# Side-chain swaps in a minibinder against translation initiation factor 2

The target is translation initiation factor 2 from an unclassified Sporosarcina.

Target sequence: MNNEDNKQEEKKMESAEIYAAKLSFIGSALSTLGDGLQTLAAAIALQELIHAENDSQTSDQASQLEQMQIQLDYLTKKIKNMERTNYGQF

Starting binder: SFIRERAERHLQRTIDHYEQVEESGENPELAEALKKYIEKLTEYLENDLDEESREEVIEAMREVLAAIAA

Modelled complex:
Amino acid sequence: MNNEDNKQEEKKMESAEIYAAKLSFIGSALSTLGDGLQTLAAAIALQELIHAENDSQTSDQASQLEQMQIQLDYLTKKIKNMERTNYGQF
Amino acid sequence: SFIRERAERHLQRTIDHYEQVEESGENPELAEALKKYIEKLTEYLENDLDEESREEVIEAMREVLAAIAA
Repeated sequence: MNNEDNKQEEKKMESAEIYAAKLSFIGSALSTLGDGLQTLAAAIALQELIHAENDSQTSDQASQLEQMQIQLDYLTKKIKNMERTNYGQF
Repeated sequence: SFIRERAERHLQRTIDHYEQVEESGENPELAEALKKYIEKLTEYLENDLDEESREEVIEAMREVLAAIAA
């Protein structure tokens, strides 16, 4: 009696696990980029301290990192919302 | 240096992630973008984290972000 329901739930859980793994790959990519953004921001900050001024190229790079951080935060929020929709927080 | 050590750890994390994406076969555009990013990160470390190599890393990051958003 319970074995048939468990087998069907196990198949649903396998599909959900595959989907969760795909979302985890996307989440891992976003986390990796976030680590990269912080690494480059630290390098820029150190360069600014050593030279005591910003040139236009360094300022441009800092602005680009900021824009990518905003996009990364947006995508992270989007992936978290997809996780909620698929795993039944409602 | 502290920045260099952080960049080296980031490179290794990125390589590990690239290998997972490449093995999955699920997203070849992301895998290709990650490969380019790894190449630019490696050049950045070889050029002592200079400003010009950093620009190329930023461009490669943008391509990875675009591949994720697609």

All structures and binding changes here are computed predictions, not lab measurements.

## R6L+E26I

The complex with R6L+E26I is predicted to be about as tight as with the starting binder, which remains our reference. In binder helix 1, Arg6 forms a salt bridge with target Asp35 and hydrogen bonds to Gln38 and Thr39, whereas leucine only grazes Thr39. In a binder loop, Glu26 hardly reaches target Lys22, while isoleucine rests against both Lys22 and Phe25. Either the swaps offset each other or neither matters much.

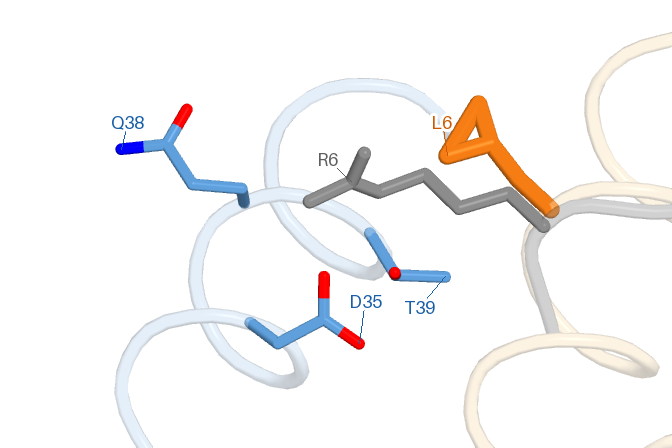
R6L near target Asp35, Gln38 and Thr39, with the old side chain gray, the new one orange and target residues blue. These views use one predicted model apiece and draw its polar contacts as dashes; the text follows the consensus of the predictions, so the two can differ.

## H10R+R54E

With H10R+R54E in place, the binder is predicted to badly underperform the reference. His10, in helix 1, lies against target Thr32, Asp35 and Gly36 and hydrogen bonds to Asp35. Arg54, in helix 3, leans on target Leu40 and Ile44 and hydrogen bonds to Gln47 and Gln61. The mutant cannot be placed reliably on the target, so there are no new contacts to read, and neither swap can be singled out.

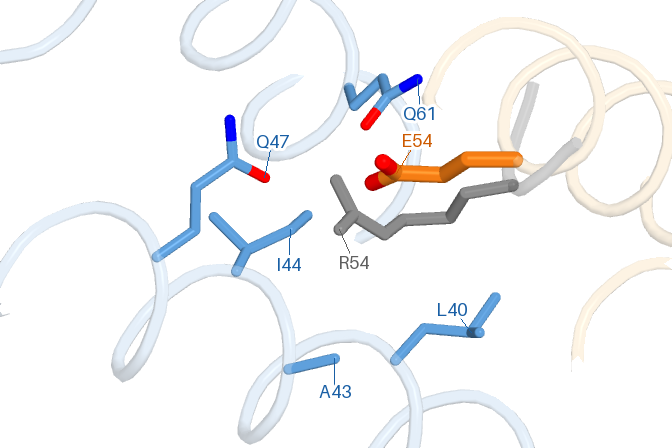
R54E, with the mutant laid onto the earlier design's pose, near target Leu40, Ile44, Gln47 and Gln61.

## M61S+L65V

In silico, M61S+L65V should sharply lower affinity. In binder helix 3, Met61 covers target Gly36, Leu37 and Met68, and Leu65 meets Leu33, Met68 and Gln71. Serine retains only Met68 and valine only Gln71, while binder His10 also loses its hold on target Asp35. Shortening both side chains probably leaves a hydrophobic stretch of the target poorly filled.

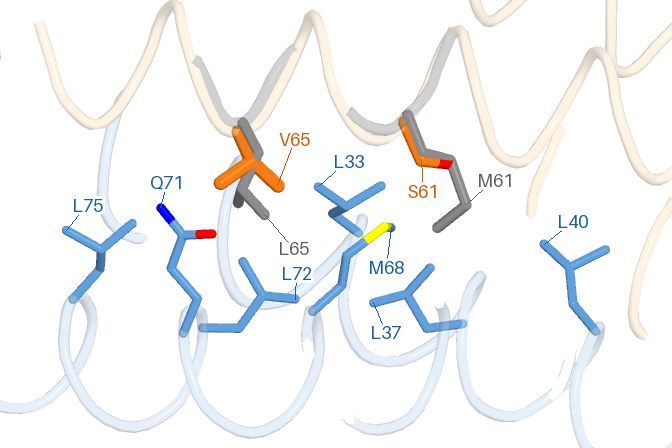
L65V and M61S near target Leu33, Leu37, Met68 and Gln71.

## T14D+A69R

For the T14D+A69R mutant, we'd expect weaker binding than the reference's. Asp14, in binder helix 1, keeps threonine's contact with target Thr32 but brings a negative charge close to Asp35, and binder Arg6 loses its salt bridge there. At the end of helix 3, Arg69 keeps alanine's contact with target Leu75 and adds a hydrogen bond to Gln71. Charge repulsion is a plausible cause, though the swaps are not tested separately.

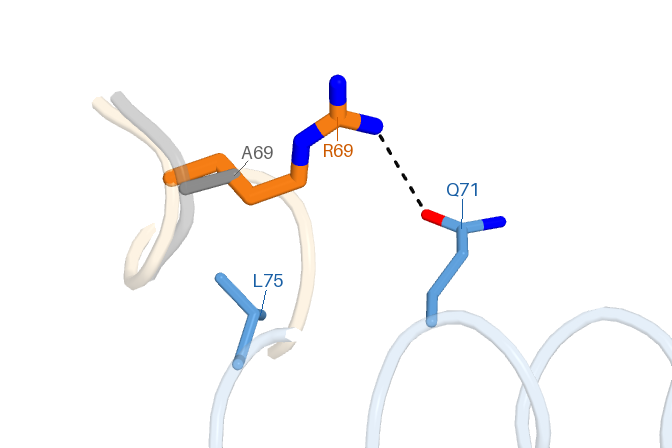
A69R beside target Gln71 and Leu75.

## I58V+V64L

The modelled complex with I58V+V64L is likely no different in strength from the reference's. Both sites are in binder helix 3. Val58 keeps isoleucine's packing against target Gln61 and Gln64 but no longer reaches Leu65, and Leu64 only brushes target Leu33, where valine sat snugly. These modest changes among aliphatic side chains seem tolerated, but they are not carried forward.

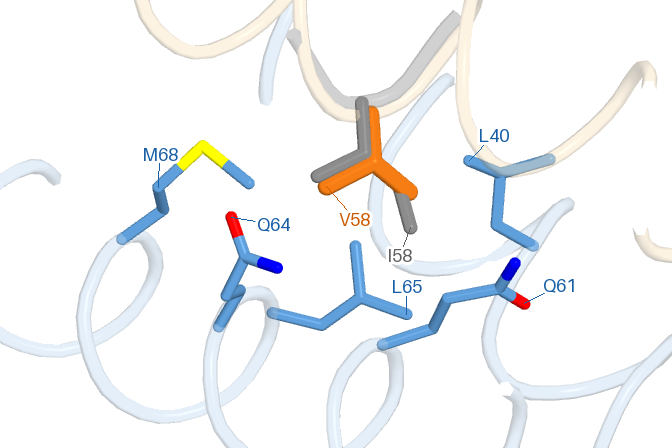
I58V near target Gln61, Gln64 and Leu65.

## R54S

With R54S in place, the binder is predicted to underperform the reference. Serine still hydrogen bonds to target Gln61, but gives up arginine's bond to Gln47 and its packing against Leu40 and Ile44. This lone swap suggests that reach matters here: arginine's aliphatic stem can cover hydrophobic surface while its tip finds polar partners.

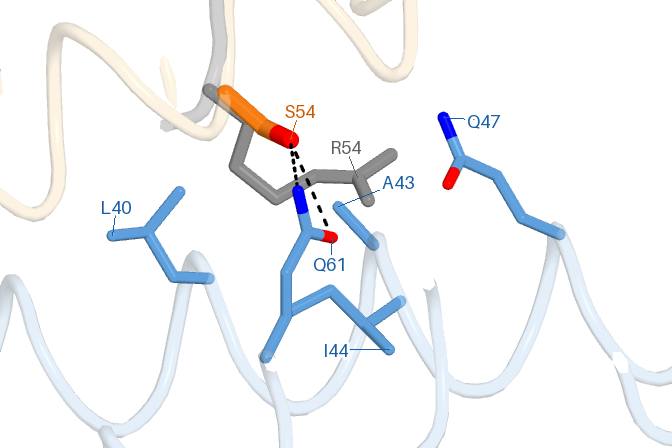
R54S near target Leu40, Ile44, Gln47 and Gln61.

## A7S+E51R

In silico, A7S+E51R should leave affinity about unchanged. Binder position 7, in helix 1, only skims target Thr39 as either residue. In helix 3, Glu51 sits near the like-charged target Asp55 and hydrogen bonds to Thr58. Arginine forms a salt bridge with Asp55 but loses the Thr58 bonds, possibly an even trade.

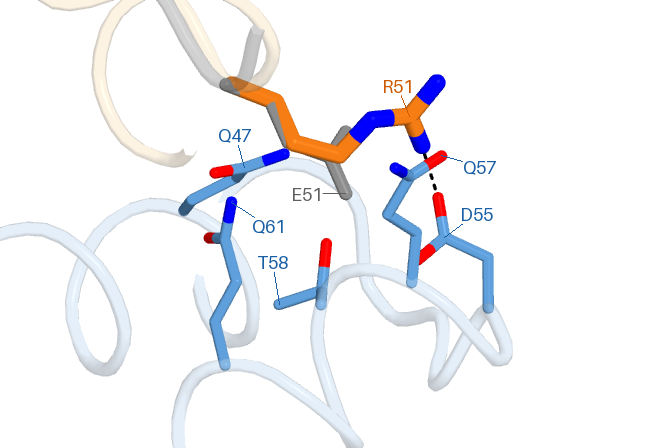
E51R near target Asp55, Gln57 and Thr58.

## A7L+E26I

For A7L+E26I, we'd expect binding on par with the reference's. Binder Leu7 now makes proper contact with target Thr39, and Ile26 settles against target Lys22, though this time not Phe25. The extra packing brings no clear predicted benefit, so the starting binder is still the reference.

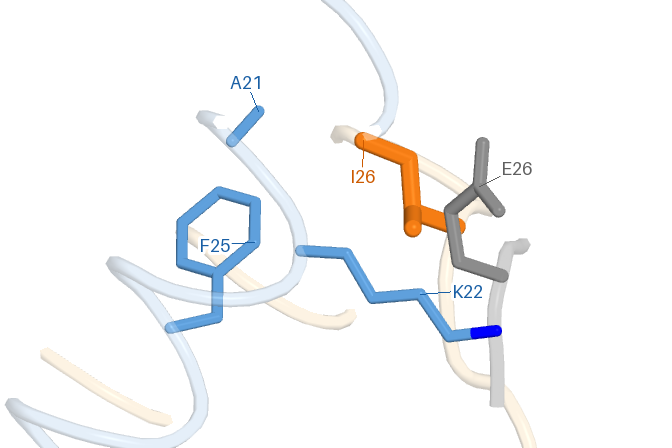
E26I near target Ala21, Lys22 and Phe25.

## Y44L+L65Y

The complex with Y44L+L65Y is predicted to be much looser than with the reference. In binder helix 2, Tyr44 rests on target Leu40, which leucine scarcely reaches. Tyr65 keeps leucine's contacts with target Leu33 and Met68, trades Gln71 for Leu72 and hydrogen bonds to the Met68 backbone. Binder Ile58 also loses target Gln64. The bulky ring may fit poorly, the lost cover on Leu40 may matter, or both.

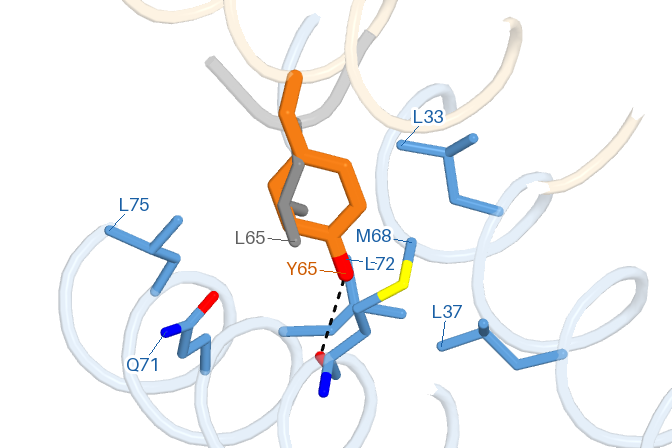
L65Y among target Leu33, Met68, Gln71 and Leu72.

## E26L

With E26L in place, the binder is predicted to outperform the reference, and this mutant becomes the new reference. Where glutamate hardly touched the target, leucine lies against Lys22 and Phe25, plausibly because it suits the lysine's aliphatic stem and the aromatic ring. Yet isoleucine reached both residues in R6L+E26I, and neither isoleucine mutant gained. Its shape or the accompanying swaps could be responsible; the contacts don't settle it.

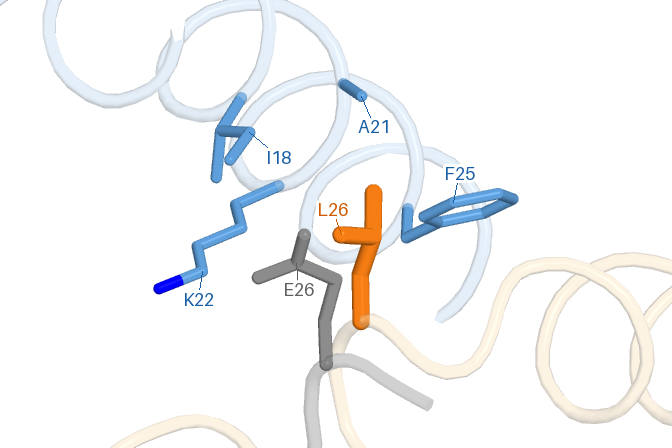
E26L near target Ile18, Ala21, Lys22 and Phe25.

## E55Q+R62Q

In silico, E55Q+R62Q should raise affinity, so both swaps join E26L in the reference. In binder helix 3, Gln55 keeps glutamate's hydrogen bond to target Gln61 and adds one to Gln64. Gln62 gives up arginine's bond to target Gln64 and lies against Met68. Amides can both donate and accept hydrogen bonds, which may suit this glutamine-rich surface, but the credit belongs to the pair.

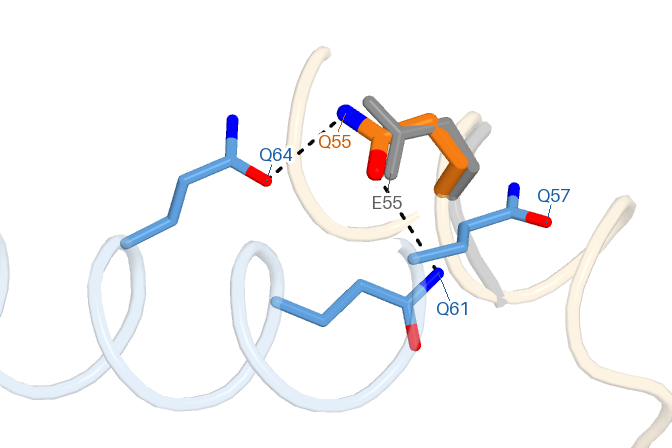
E55Q near target Gln57, Gln61 and Gln64.

## H17L+I58N

For H17L+I58N, we'd expect weaker binding than the reference's. In binder helix 1, His17 hydrogen bonds to the backbone of target Phe25 and Ala29 and touches Phe25, Ser28 and Ala29. Leucine keeps only the Ser28 and Ala29 packing. Asn58 hydrogen bonds to target Gln64 but loses isoleucine's contacts with Gln61 and Leu65. Since valine was tolerated at 58, the cost may come from polarity there, or from losing a polar group at 17.

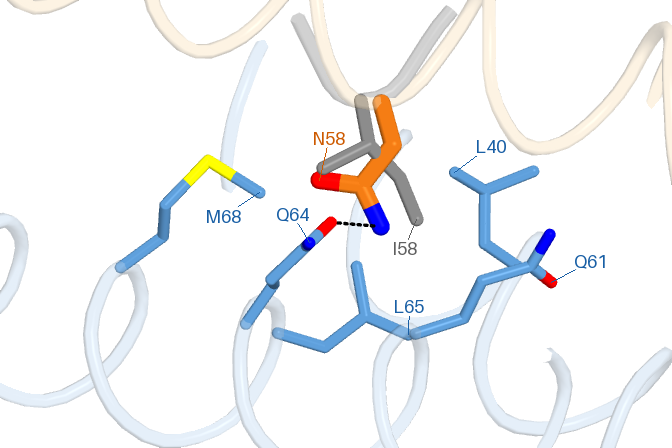
I58N near target Gln61, Gln64 and Leu65.

## H10N+R13K

The modelled complex with H10N+R13K is likely about as tight as the reference's, and the swaps are not kept. In binder helix 1, Asn10 still touches target Asp35 but hydrogen bonds to the Thr32 backbone instead. Lys13 keeps arginine's hydrogen bond to target Ser31 and loses the Asp35 salt bridge. Those particular bonds to Asp35 therefore look dispensable.

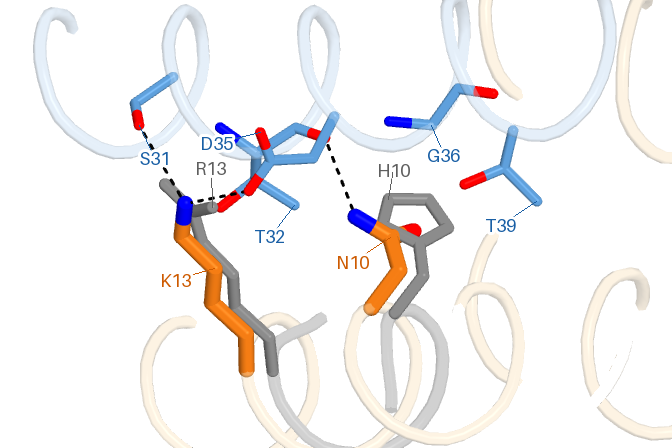
H10N and R13K near target Ser31, Thr32, Asp35 and Gly36.

## H17T+E29A

With H17T+E29A in place, the binder is predicted to outperform the reference, and both swaps are carried forward. Thr17 gives up histidine's backbone hydrogen bonds, stays against target Ser28 and hydrogen bonds to Thr32, while binder Gln20 comes to rest on target Phe25. A small polar side chain may fit this spot better. Binder position 29, in helix 2, has no lasting target contact before or after, though an indirect effect, such as alanine steadying the helix, remains possible.

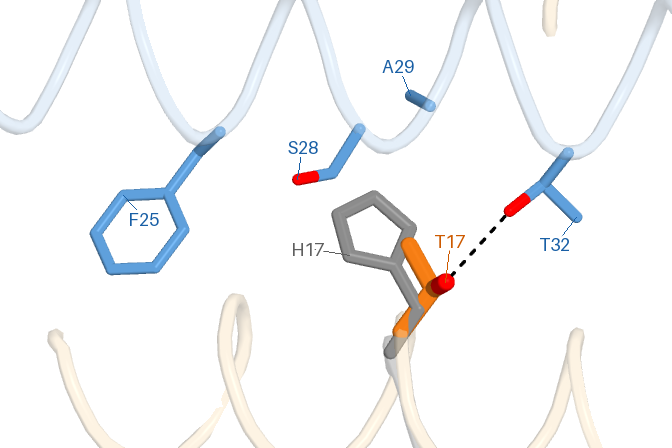
H17T near target Phe25, Ser28, Ala29 and Thr32.

## R6D

In silico, R6D should not appreciably alter affinity. Binder Asp6 still touches and hydrogen bonds to target Thr39, but loses the Asp35 salt bridge and the Gln38 bond. With even a charge reversal tolerated, arginine's network seems to contribute little. The reference keeps Arg6.

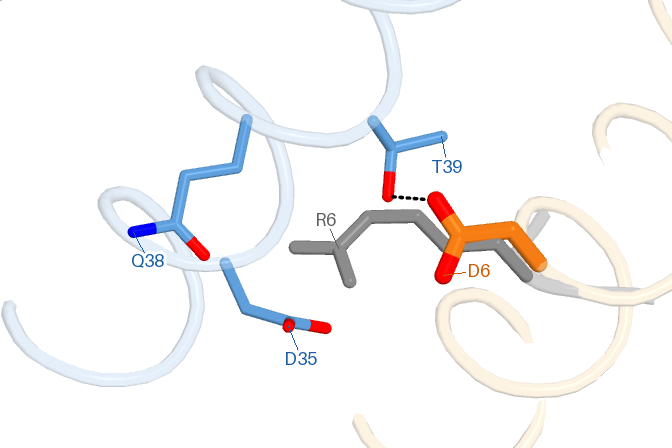
R6D near target Asp35, Gln38 and Thr39.

## E51M

For E51M, we'd expect binding on par with the reference's, which stays as it is. Methionine removes the like-charge pairing with target Asp55 but also the hydrogen bonds to Thr58. Like glutamate and arginine, it packs against target Gln57 and bonds through its backbone to Gln61, so the side chain's charge appears to matter little.

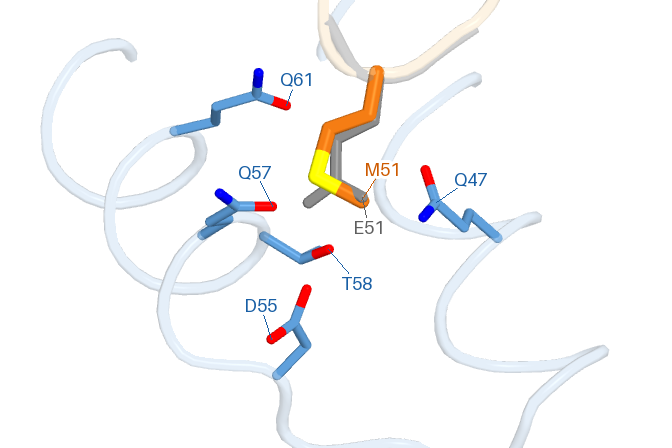
E51M near target Asp55, Gln57, Thr58 and Gln61.

## E51Q+Q55I

The complex with E51Q+Q55I is predicted to be looser than with the reference. Binder Gln51 trades the bonds to target Thr58 for bonds to Gln47 and Gln57. Ile55 cannot make glutamine's hydrogen bonds to target Gln61 and Gln64, and only grazes the surface. Given the tolerance seen at 51, position 55 is the likelier cause, although it is not isolated.

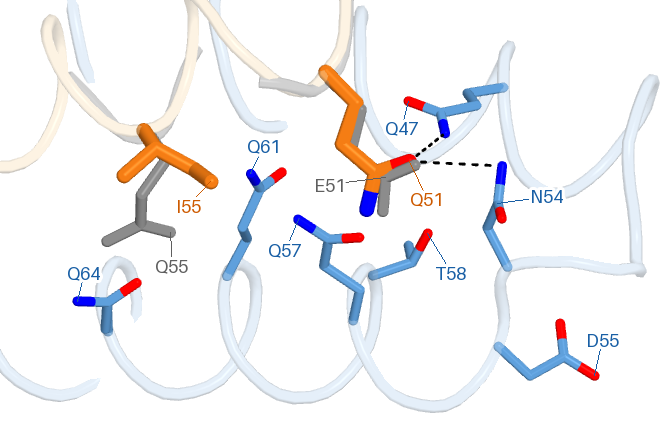
E51Q and Q55I near target Gln47, Gln57, Thr58, Gln61 and Gln64.

## What this target wants from a binder

The best design carries H17T+E26L+E29A+E55Q+R62Q. It is predicted to bind far better than the starting binder, with a confidently modelled interface.

Final binder: SFIRERAERHLQRTIDTYEQVEESGLNPALAEALKKYIEKLTEYLENDLDEESRQEVIEAMQEVLAAIAA

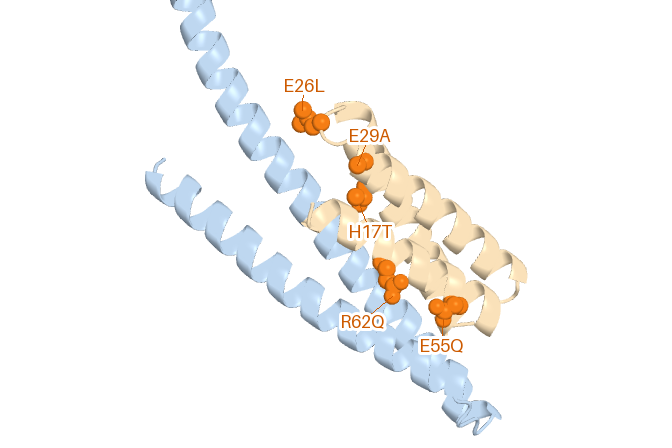
The whole final complex, with the target pale blue, the binder pale orange and side chains that differ from the start as orange spheres.

The predictions favor a hydrophobic center on binder helix 3, with Met61 and Leu65 covering target Leu33, Leu37 and Met68. Beside it, they favor an aliphatic residue at binder position 58, and Tyr44 and the long Arg54 over target Leu40. Around that center, they favor glutamines at binder positions 55 and 62, a small polar threonine at 17 (tested together with Ala29), and leucine at 26 against target Lys22 and Phe25. Binder positions 6, 7 and 51 look permissive, and salt bridges to target Asp35 appear optional.

The clearest single change to avoid is shortening binder Arg54. From paired swaps, the predictions also argue against shrinking 61 and 65, tyrosine at 65 with leucine at 44, arginine at 10 with glutamate at 54, an acid at 14 near target Asp35, leucine at 17 with asparagine at 58, and losing the hydrogen-bonding side chain at 55.